The target was a bacterial HEPN domain-containing protein.

Target sequence: MDSRTRAQEWQRLAEMDLSSAEYLLKMHPVPVEIICYHCQQSAEKYLKGYLVLHGINPPKIHDLDELCKLCMKWSDTFKDIADQCSDLTAYGVQPRYPMEMMLEEQDMWQALNSAKTIRDFILTLAPEMVPEEHGQDESQSQDSPSL

Starting minibinder sequence: SLREQIRFTVRQIEAADDVLEGREPDFTSSDPELVERLERFKEEVAGMSREEIREQIEQLFVKLRRLLREQREAQQ

Predicted structure:
Amino acid sequence: MDSRTRAQEWQRLAEMDLSSAEYLLKMHPVPVEIICYHCQQSAEKYLKGYLVLHGINPPKIHDLDELCKLCMKWSDTFKDIADQCSDLTAYGVQPRYPMEMMLEEQDMWQALNSAKTIRDFILTLAPEMVPEEHGQDESQSQDSPSL
Amino acid sequence: SLREQIRFTVRQIEAADDVLEGREPDFTSSDPELVERLERFKEEVAGMSREEIREQIEQLFVKLRRLLREQREAQQ
């Protein structure tokens, strides 16, 4: 399996986390901590997917500051999302005990904005992380236009 | 800084959980001083009983909650 295909698998899982976070907004009461967790997971998987795109086996860390710094080896523009990565890092903690982070709705909206900023940044920088749709493999050599 | 304290506290929780579960912590970082601090913390935790490790994790989570509250207040 090549690095592009592996990176696309990470992108799919990252987008599932972000989509889950947005769907959970419909719950009452809104599950603020769970939404924040999915935001961090989405950003982590986008960053790891970018590393995989470049042939790097991502470290088993949840520290988005460090993952962002690793990505800078291929583009120093990752410094532009360093604050968003830092804002999300704590939300990846998975305590095995009934301990709550005591997060508020404003934390949730910031987390959603940060996760979307990271997503949009990475996909603009590396659009090949999104699979081409439909059976373009069969017709790409036949001058099928990309839309 | 507050962000650095939050980051280190998160890394400590993850390291202690890895030790508790029999996993090898991943201390990948571009900051060698951070790695050295995490290695020392890992050695301290490795000398603890499972119950002591759980208590350490709980104390670190209480600290994390306080730091996150302080960060939110500083952003107002």
């Amino acid at each position: 399996m090549d690095s592009r295909t592996r990176a696309q698998e990470w992108q799919r899982l990252a987008e599932m986390d972000l989509s889950s976070a947005e769907y959970l907004l419909k719950m009452h009461p809104v599950p603020v901590e769970i939404i924040c967790y999915h935001c961090q997971q989405s950003a982590e998987k986008y960053l790891k997917g970018y590393l995989v795109l470049h042939g790097i086996n991502p470290p088993k860390i949840h520290d988005l500051d460090e993952l962002c710094k690793l990505c800078m080896k291929w583009s120093d523009t990752f410094k532009d999302i360093a604050d968003q990565c830092s804002d999300l890092t704590a939300y990846g903690v998975q305590p095995r005990y009934p301990m709550e982070m005591m997060l508020e709705e404003q934390d949730m909206w910031q987390a959603l904005n940060s996760a979307k900023t990271i997503r949009d940044f990475i996909l603009t920088l590396a659009p090949e992380m999104v699979p081409e749709e439909h059976g373009q493999d069969e017709s790409q050599s036949q001058d099928s236009p990309s839309l | 800084s507050l962000r650095e304290q939050i980051r280190f506290t998160v890394r400590q929780i993850e390291a202690a959980d890895d030790v508790l579960e029999g996993r090898e912590p991943d201390f990948t970082s571009s900051d060698p001083e951070l790695v050295e601090r995490l290695e020392r913390f890992k050695e301290e935790v490795a000398g603890m009983s499972r119950e002591e490790i759980r208590e350490q994790i709980e104390q670190l989570f209480v600290k994390l909650r306080r730091l996150l509250r302080e960060q939110r207040e500083a952003q107002q």

All structures, and all judgments of whether a change raised, lowered or preserved binding, were computed rather than measured.

In the E14L/L68F mutant, the predicted interaction with the target was weaker than in the starting design. Leu14, in the binder's first helix, kept glutamate's contact with target His62 and added Val93. Phe68, in its third helix, kept leucine's contact with target Ala90 and added Met101. Extra hydrophobic contact was thus not enough, although neither substitution could be blamed individually.

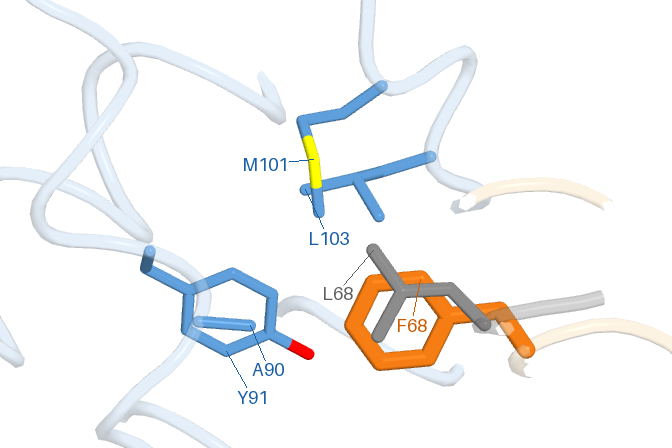
L68F near target Ala90, Tyr91 and Met101, with the old side chain in gray, the new one in orange and target residues in blue. In every panel, a dashed line is a polar contact in that particular model; some don't hold up in repeat predictions, and the text doesn't count them.

By the model's reckoning, V10I was a weaker binder than the starting design. Valine, in the first helix, lay against target Ala90 and Val93, and isoleucine reached Thr89 as well. However, binder Arg3 lost its salt bridges to target Asp83 and Asp87, suggesting that the added bulk shifted the helix.

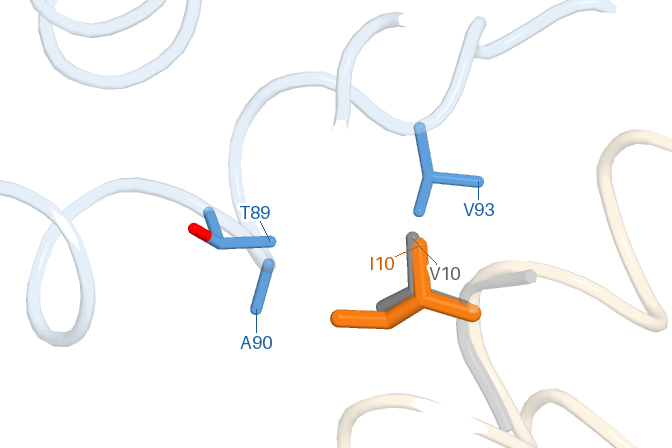
V10I near target Thr89, Ala90 and Val93.

The predicted effect of R3S/L64W on binding was strongly unfavorable. Serine gave up arginine's salt bridges to target Asp83 and Asp87 and its contact with Ser86. In the third helix, Leu64 had only grazed target Ala90, Val93 and Met101, whereas tryptophan pressed against them and Tyr91. Binder Leu68 lost contact with Ala90, so crowding may have compounded the loss of charge pairing.

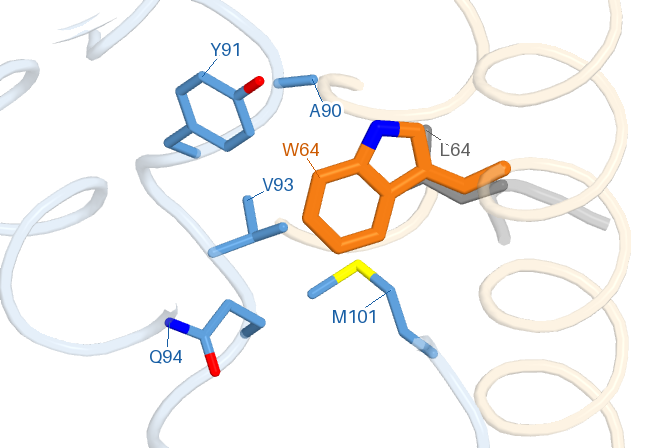
L64W near target Ala90, Tyr91, Val93 and Met101.

Following R7F/I57V, modelled binding was reduced. Arg7, in the first helix, had formed salt bridges with target Asp63 and Glu66. Phenylalanine lay against Asp65, Ser86 and Thr89 but could not pair with an acid. Because binder residue 57 touched target Tyr97 both before and after, the lost salt bridges were the likelier cause.

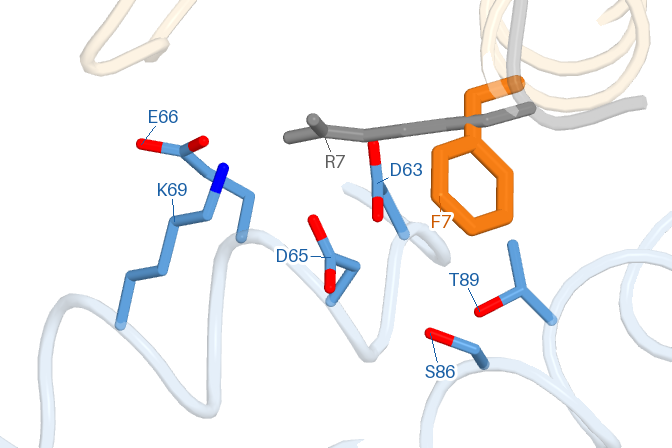
R7F near target Asp63, Asp65, Glu66, Ser86 and Thr89.

For D17Q/L20W, the computed binding moved in neither direction, and the starting design was retained. Binder residue 17 exchanged a salt bridge with target Arg96 for a hydrogen bond to the Gln94 backbone. Binder Leu20 had only brushed target Tyr97, while tryptophan rested against Arg96. These gains may have offset the losses, which included binder Arg65's hydrogen bond to the target Glu100 backbone.

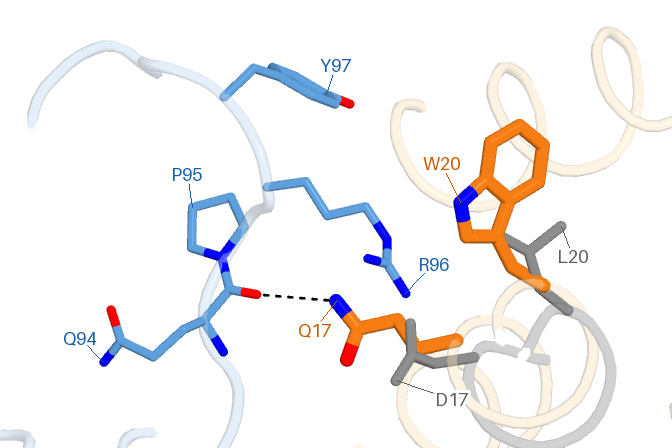
D17Q/L20W near target Gln94, Arg96 and Tyr97.

In the E21I mutant, the predicted interaction was preserved. Glutamate, late in the first helix, had lain against target Arg96 and formed a salt bridge with it, while isoleucine made no lasting contact. The bridge seemed dispensable, perhaps because binder Asp17 could pair with the same arginine.

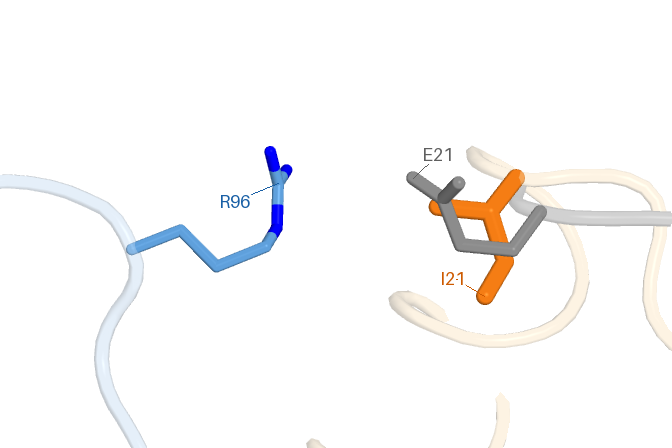
E21I near target Arg96.

The model rated D17G about as good a binder as the starting design. Glycine removed the other salt bridge to target Arg96 and scarcely touched that residue. With binder Glu21 still present, either acid appeared individually expendable. Neither E21I nor D17G was kept.

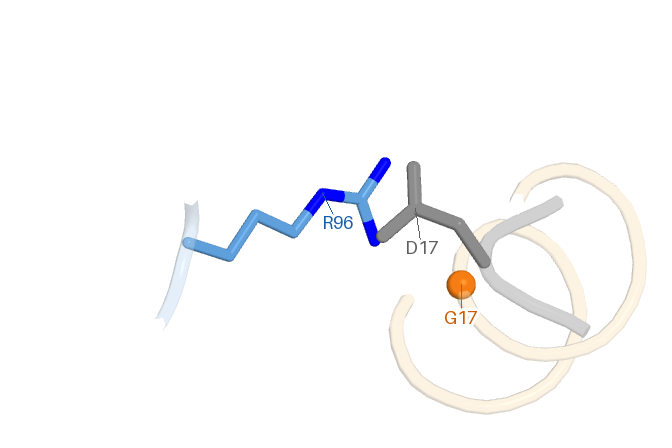
D17G near target Arg96.

The expected effect of R54K on binding was negligible, and it too was set aside. Arginine, in the third helix, had rested against target Tyr97, which the shorter lysine hardly reached. That contact probably contributed little.

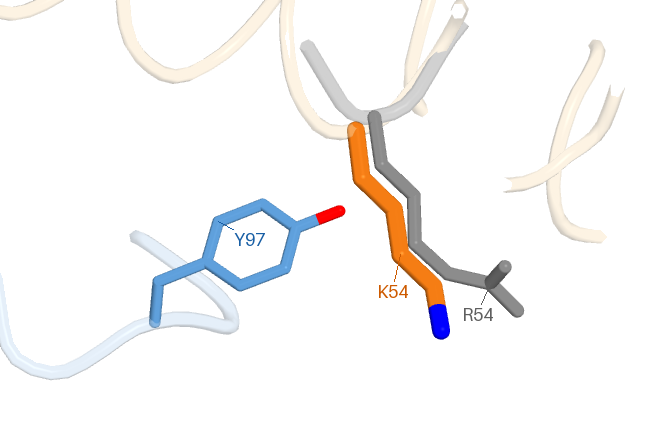
R54K near target Tyr97.

After R3F/F61Q, predicted binding was reduced. Phe3 kept the contact with target Ser86 but lost the salt bridges to Asp83 and Asp87. In the third helix, Phe61 had nestled among target Val93, Pro95, Met99, Glu100 and Met101, and glutamine retained only Pro95 and Met99. Either a hydrophobic residue facing acids or a polar one facing this largely nonpolar loop could have been responsible.

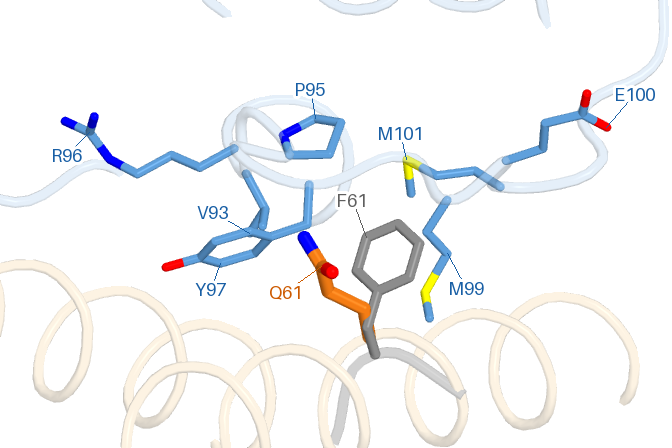
F61Q near target Val93, Pro95, Met99, Glu100 and Met101.

With V10T, the computed direction of binding was upward, and this mutant became the best design so far. Threonine remained against target Val93 but lost valine's contact with Ala90, so the contacts did not explain the gain. Taken with V10I, the result suggested that the site suited a compact side chain and could accommodate a hydroxyl group.

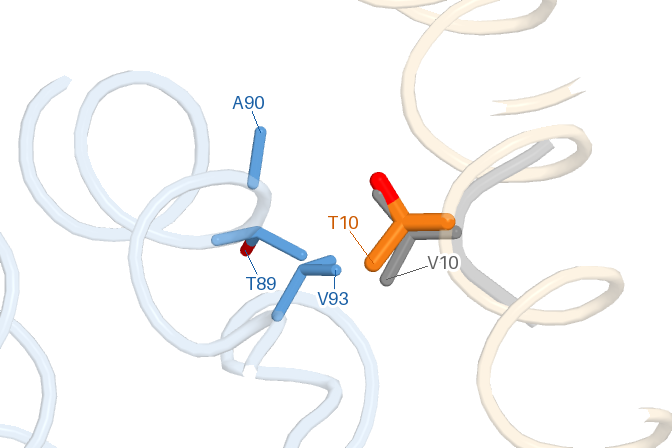
V10T near target Thr89, Ala90 and Val93.

In the F61N mutant, made on the V10T background, the predicted interaction was greatly weakened. Asparagine only grazed target Val93, abandoning the ring's broad contact with the loop through Met101. This single substitution showed the importance of binder Phe61, presumably because a short amide could not cover the same nonpolar surface.

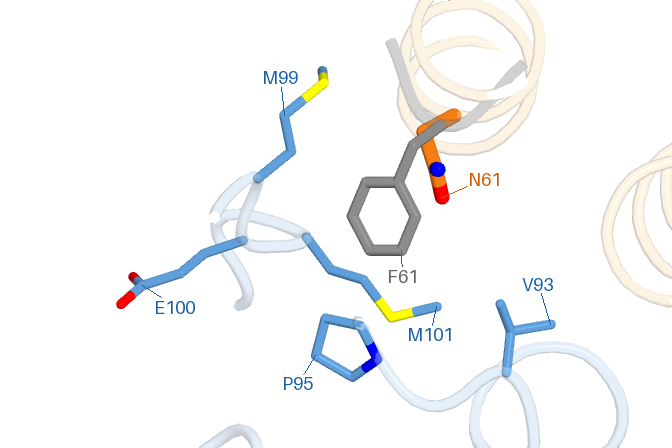
F61N near target Val93, Pro95, Met99 and Met101.

By the model's estimate, R11K/R72H bound more weakly than the best design so far. Lysine preserved the first helix's salt bridge to target Asp63. Late in the third helix, Arg72 had paired with target Glu104 and Asp107 and touched Gln106, whereas the shorter, mostly neutral histidine made only a hydrogen bond to Asp107. R72H was therefore the likelier cause, even though binder Arg69 took up a salt bridge to Glu104.

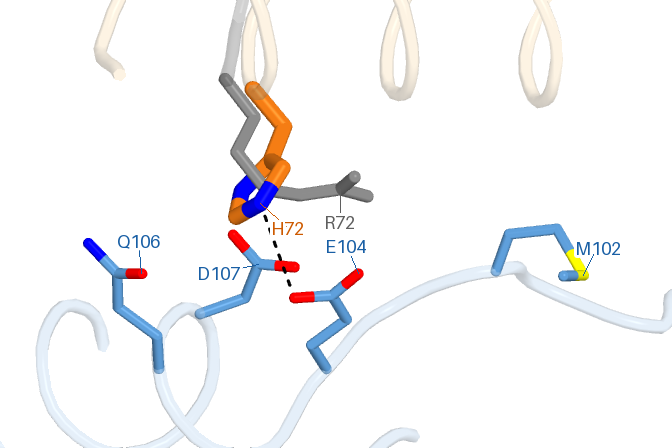
R72H near target Glu104, Gln106 and Asp107.

The computed effect of S29T/L64R was strongly unfavorable. In the binder's loop, Thr29 lay against and hydrogen-bonded to target Glu66, which serine had scarcely touched in the V10T design. Arg64 replaced leucine's light contacts with closer packing against target Ala90 and a hydrogen bond to its backbone. Meanwhile, binder Thr10 lost target Val93, and binder Asp26 lost its hydrogen bond to target Lys60. As with L64W, a larger residue 64 may have displaced the binder, although neither was tested alone.

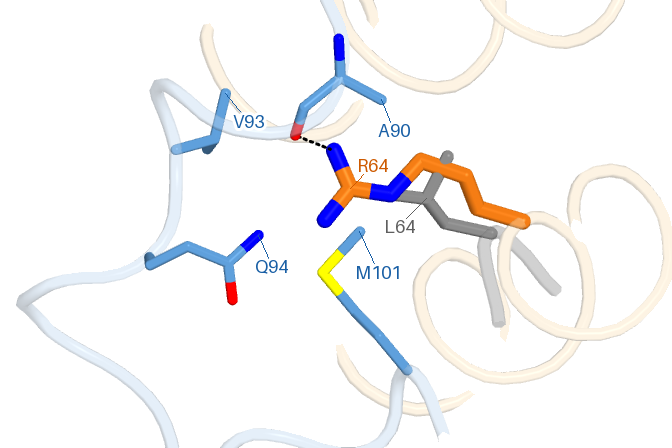
L64R near target Ala90, Val93 and Met101.

Following R65L, modelled binding was sharply reduced. Arg65, in the third helix, had lain along target Met101 and Met102 while hydrogen-bonding to the Glu100 backbone. Leucine kept only Met101. Since D17Q/L20W had lost that hydrogen bond without a net penalty, arginine's long reach to Met102 may also have mattered.

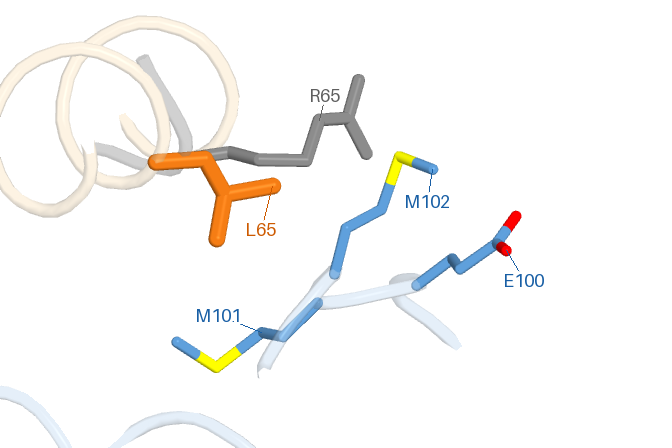
R65L near target Glu100, Met101 and Met102.

For R11N, predicted binding showed no clear movement, and V10T remained the best design so far. Asparagine replaced the salt bridge to target Asp63 with a hydrogen bond, and binder Thr10 gained contact with target Thr89. A neutral polar partner seemed sufficient here, perhaps because binder Arg7 also paired with Asp63.

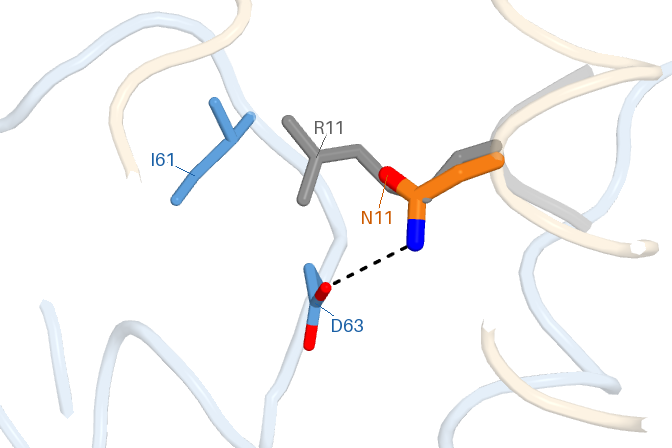
R11N near target Ile61 and Asp63.

In the D26E/L68F mutant, the computed interaction was much weaker. In the binder's loop, the longer glutamate still touched target Lys60 and Ile61 but lost aspartate's hydrogen bond to the Lys60 backbone. Residue 68 traded target Ala90 for Tyr91, and binder Thr10 lost target Val93. Both mutants containing L68F had fared worse, which suggested, without establishing, that the ring fitted poorly.

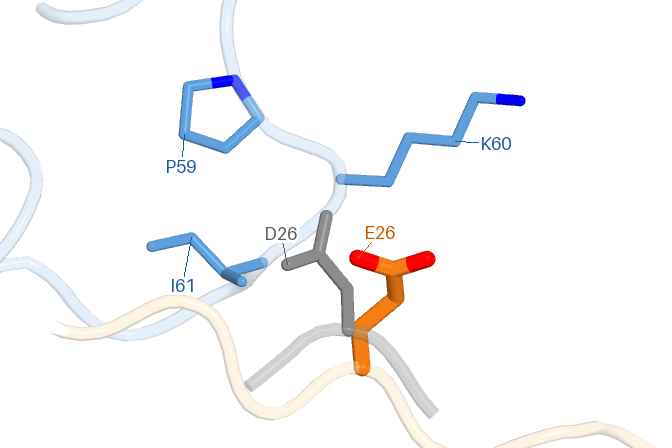
D26E near target Pro59, Lys60 and Ile61.

By the model's reckoning, E14H/S30T was a stronger binder than the best design so far, and both substitutions were kept. His14 retained target His62 and added Val93. In the binder's loop, Thr30 kept the backbone hydrogen bond to target Glu66 but exchanged serine's side-chain hydrogen bond for packing. Binder Thr10 moved from target Val93 toward Thr89, while binder Asp26 gained target Pro59 and binder Leu68 gained target Met101. Neither substitution could be credited alone, particularly as Leu14 had also reached Val93 in a mutant that fared worse.

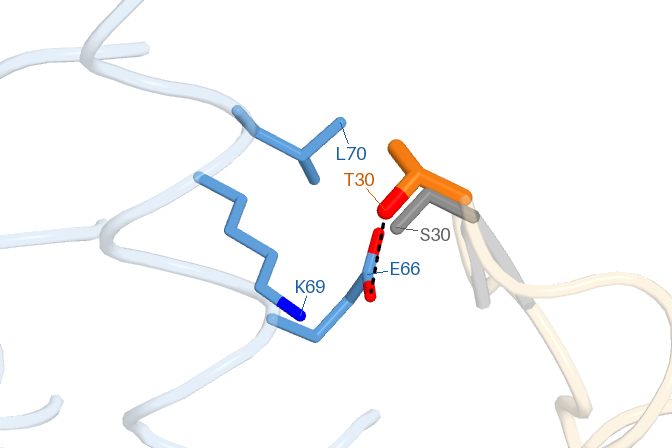
S30T near target Glu66, Lys69 and Leu70.

The best design overall was V10T/E14H/S30T. It was predicted to bind far better than the starting design, with a confidently modelled interface.

Final sequence: SLREQIRFTTRQIHAADDVLEGREPDFTSTDPELVERLERFKEEVAGMSREEIREQIEQLFVKLRRLLREQREAQQ

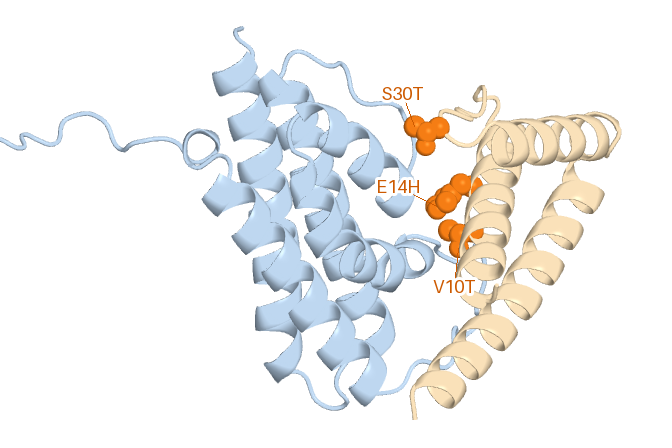
The final complex, with the target in pale blue, the binder in pale orange and the side chains that differ from the start as orange spheres.

Against this target, the predictions most clearly favored keeping binder Phe61 and Arg65 on the target loop from Val93 to Met102, the first supplying a broad hydrophobic ring and the second a long side chain able to hydrogen-bond. Polar amides at 61 and leucine at 65 were disfavored. On the less direct evidence of paired substitutions, the predictions also favored arginines at binder positions 3, 7 and 72, facing target Asp83/Asp87, Asp63/Glu66 and Glu104/Asp107, respectively.

Near target Ala90 and Val93, they favored modest size: threonine rather than valine or isoleucine at binder position 10, and probably leucine rather than anything bulkier at 64 and 68. Binder His14 and Thr30 were favored as a pair, and Asp26 appeared worth keeping for its hydrogen bond to the target backbone. Binder positions 11, 17, 21 and 54 tolerated the single changes tried. Added bulk was best avoided where it disturbed existing contacts, since touching more of the target did not reliably improve predicted binding.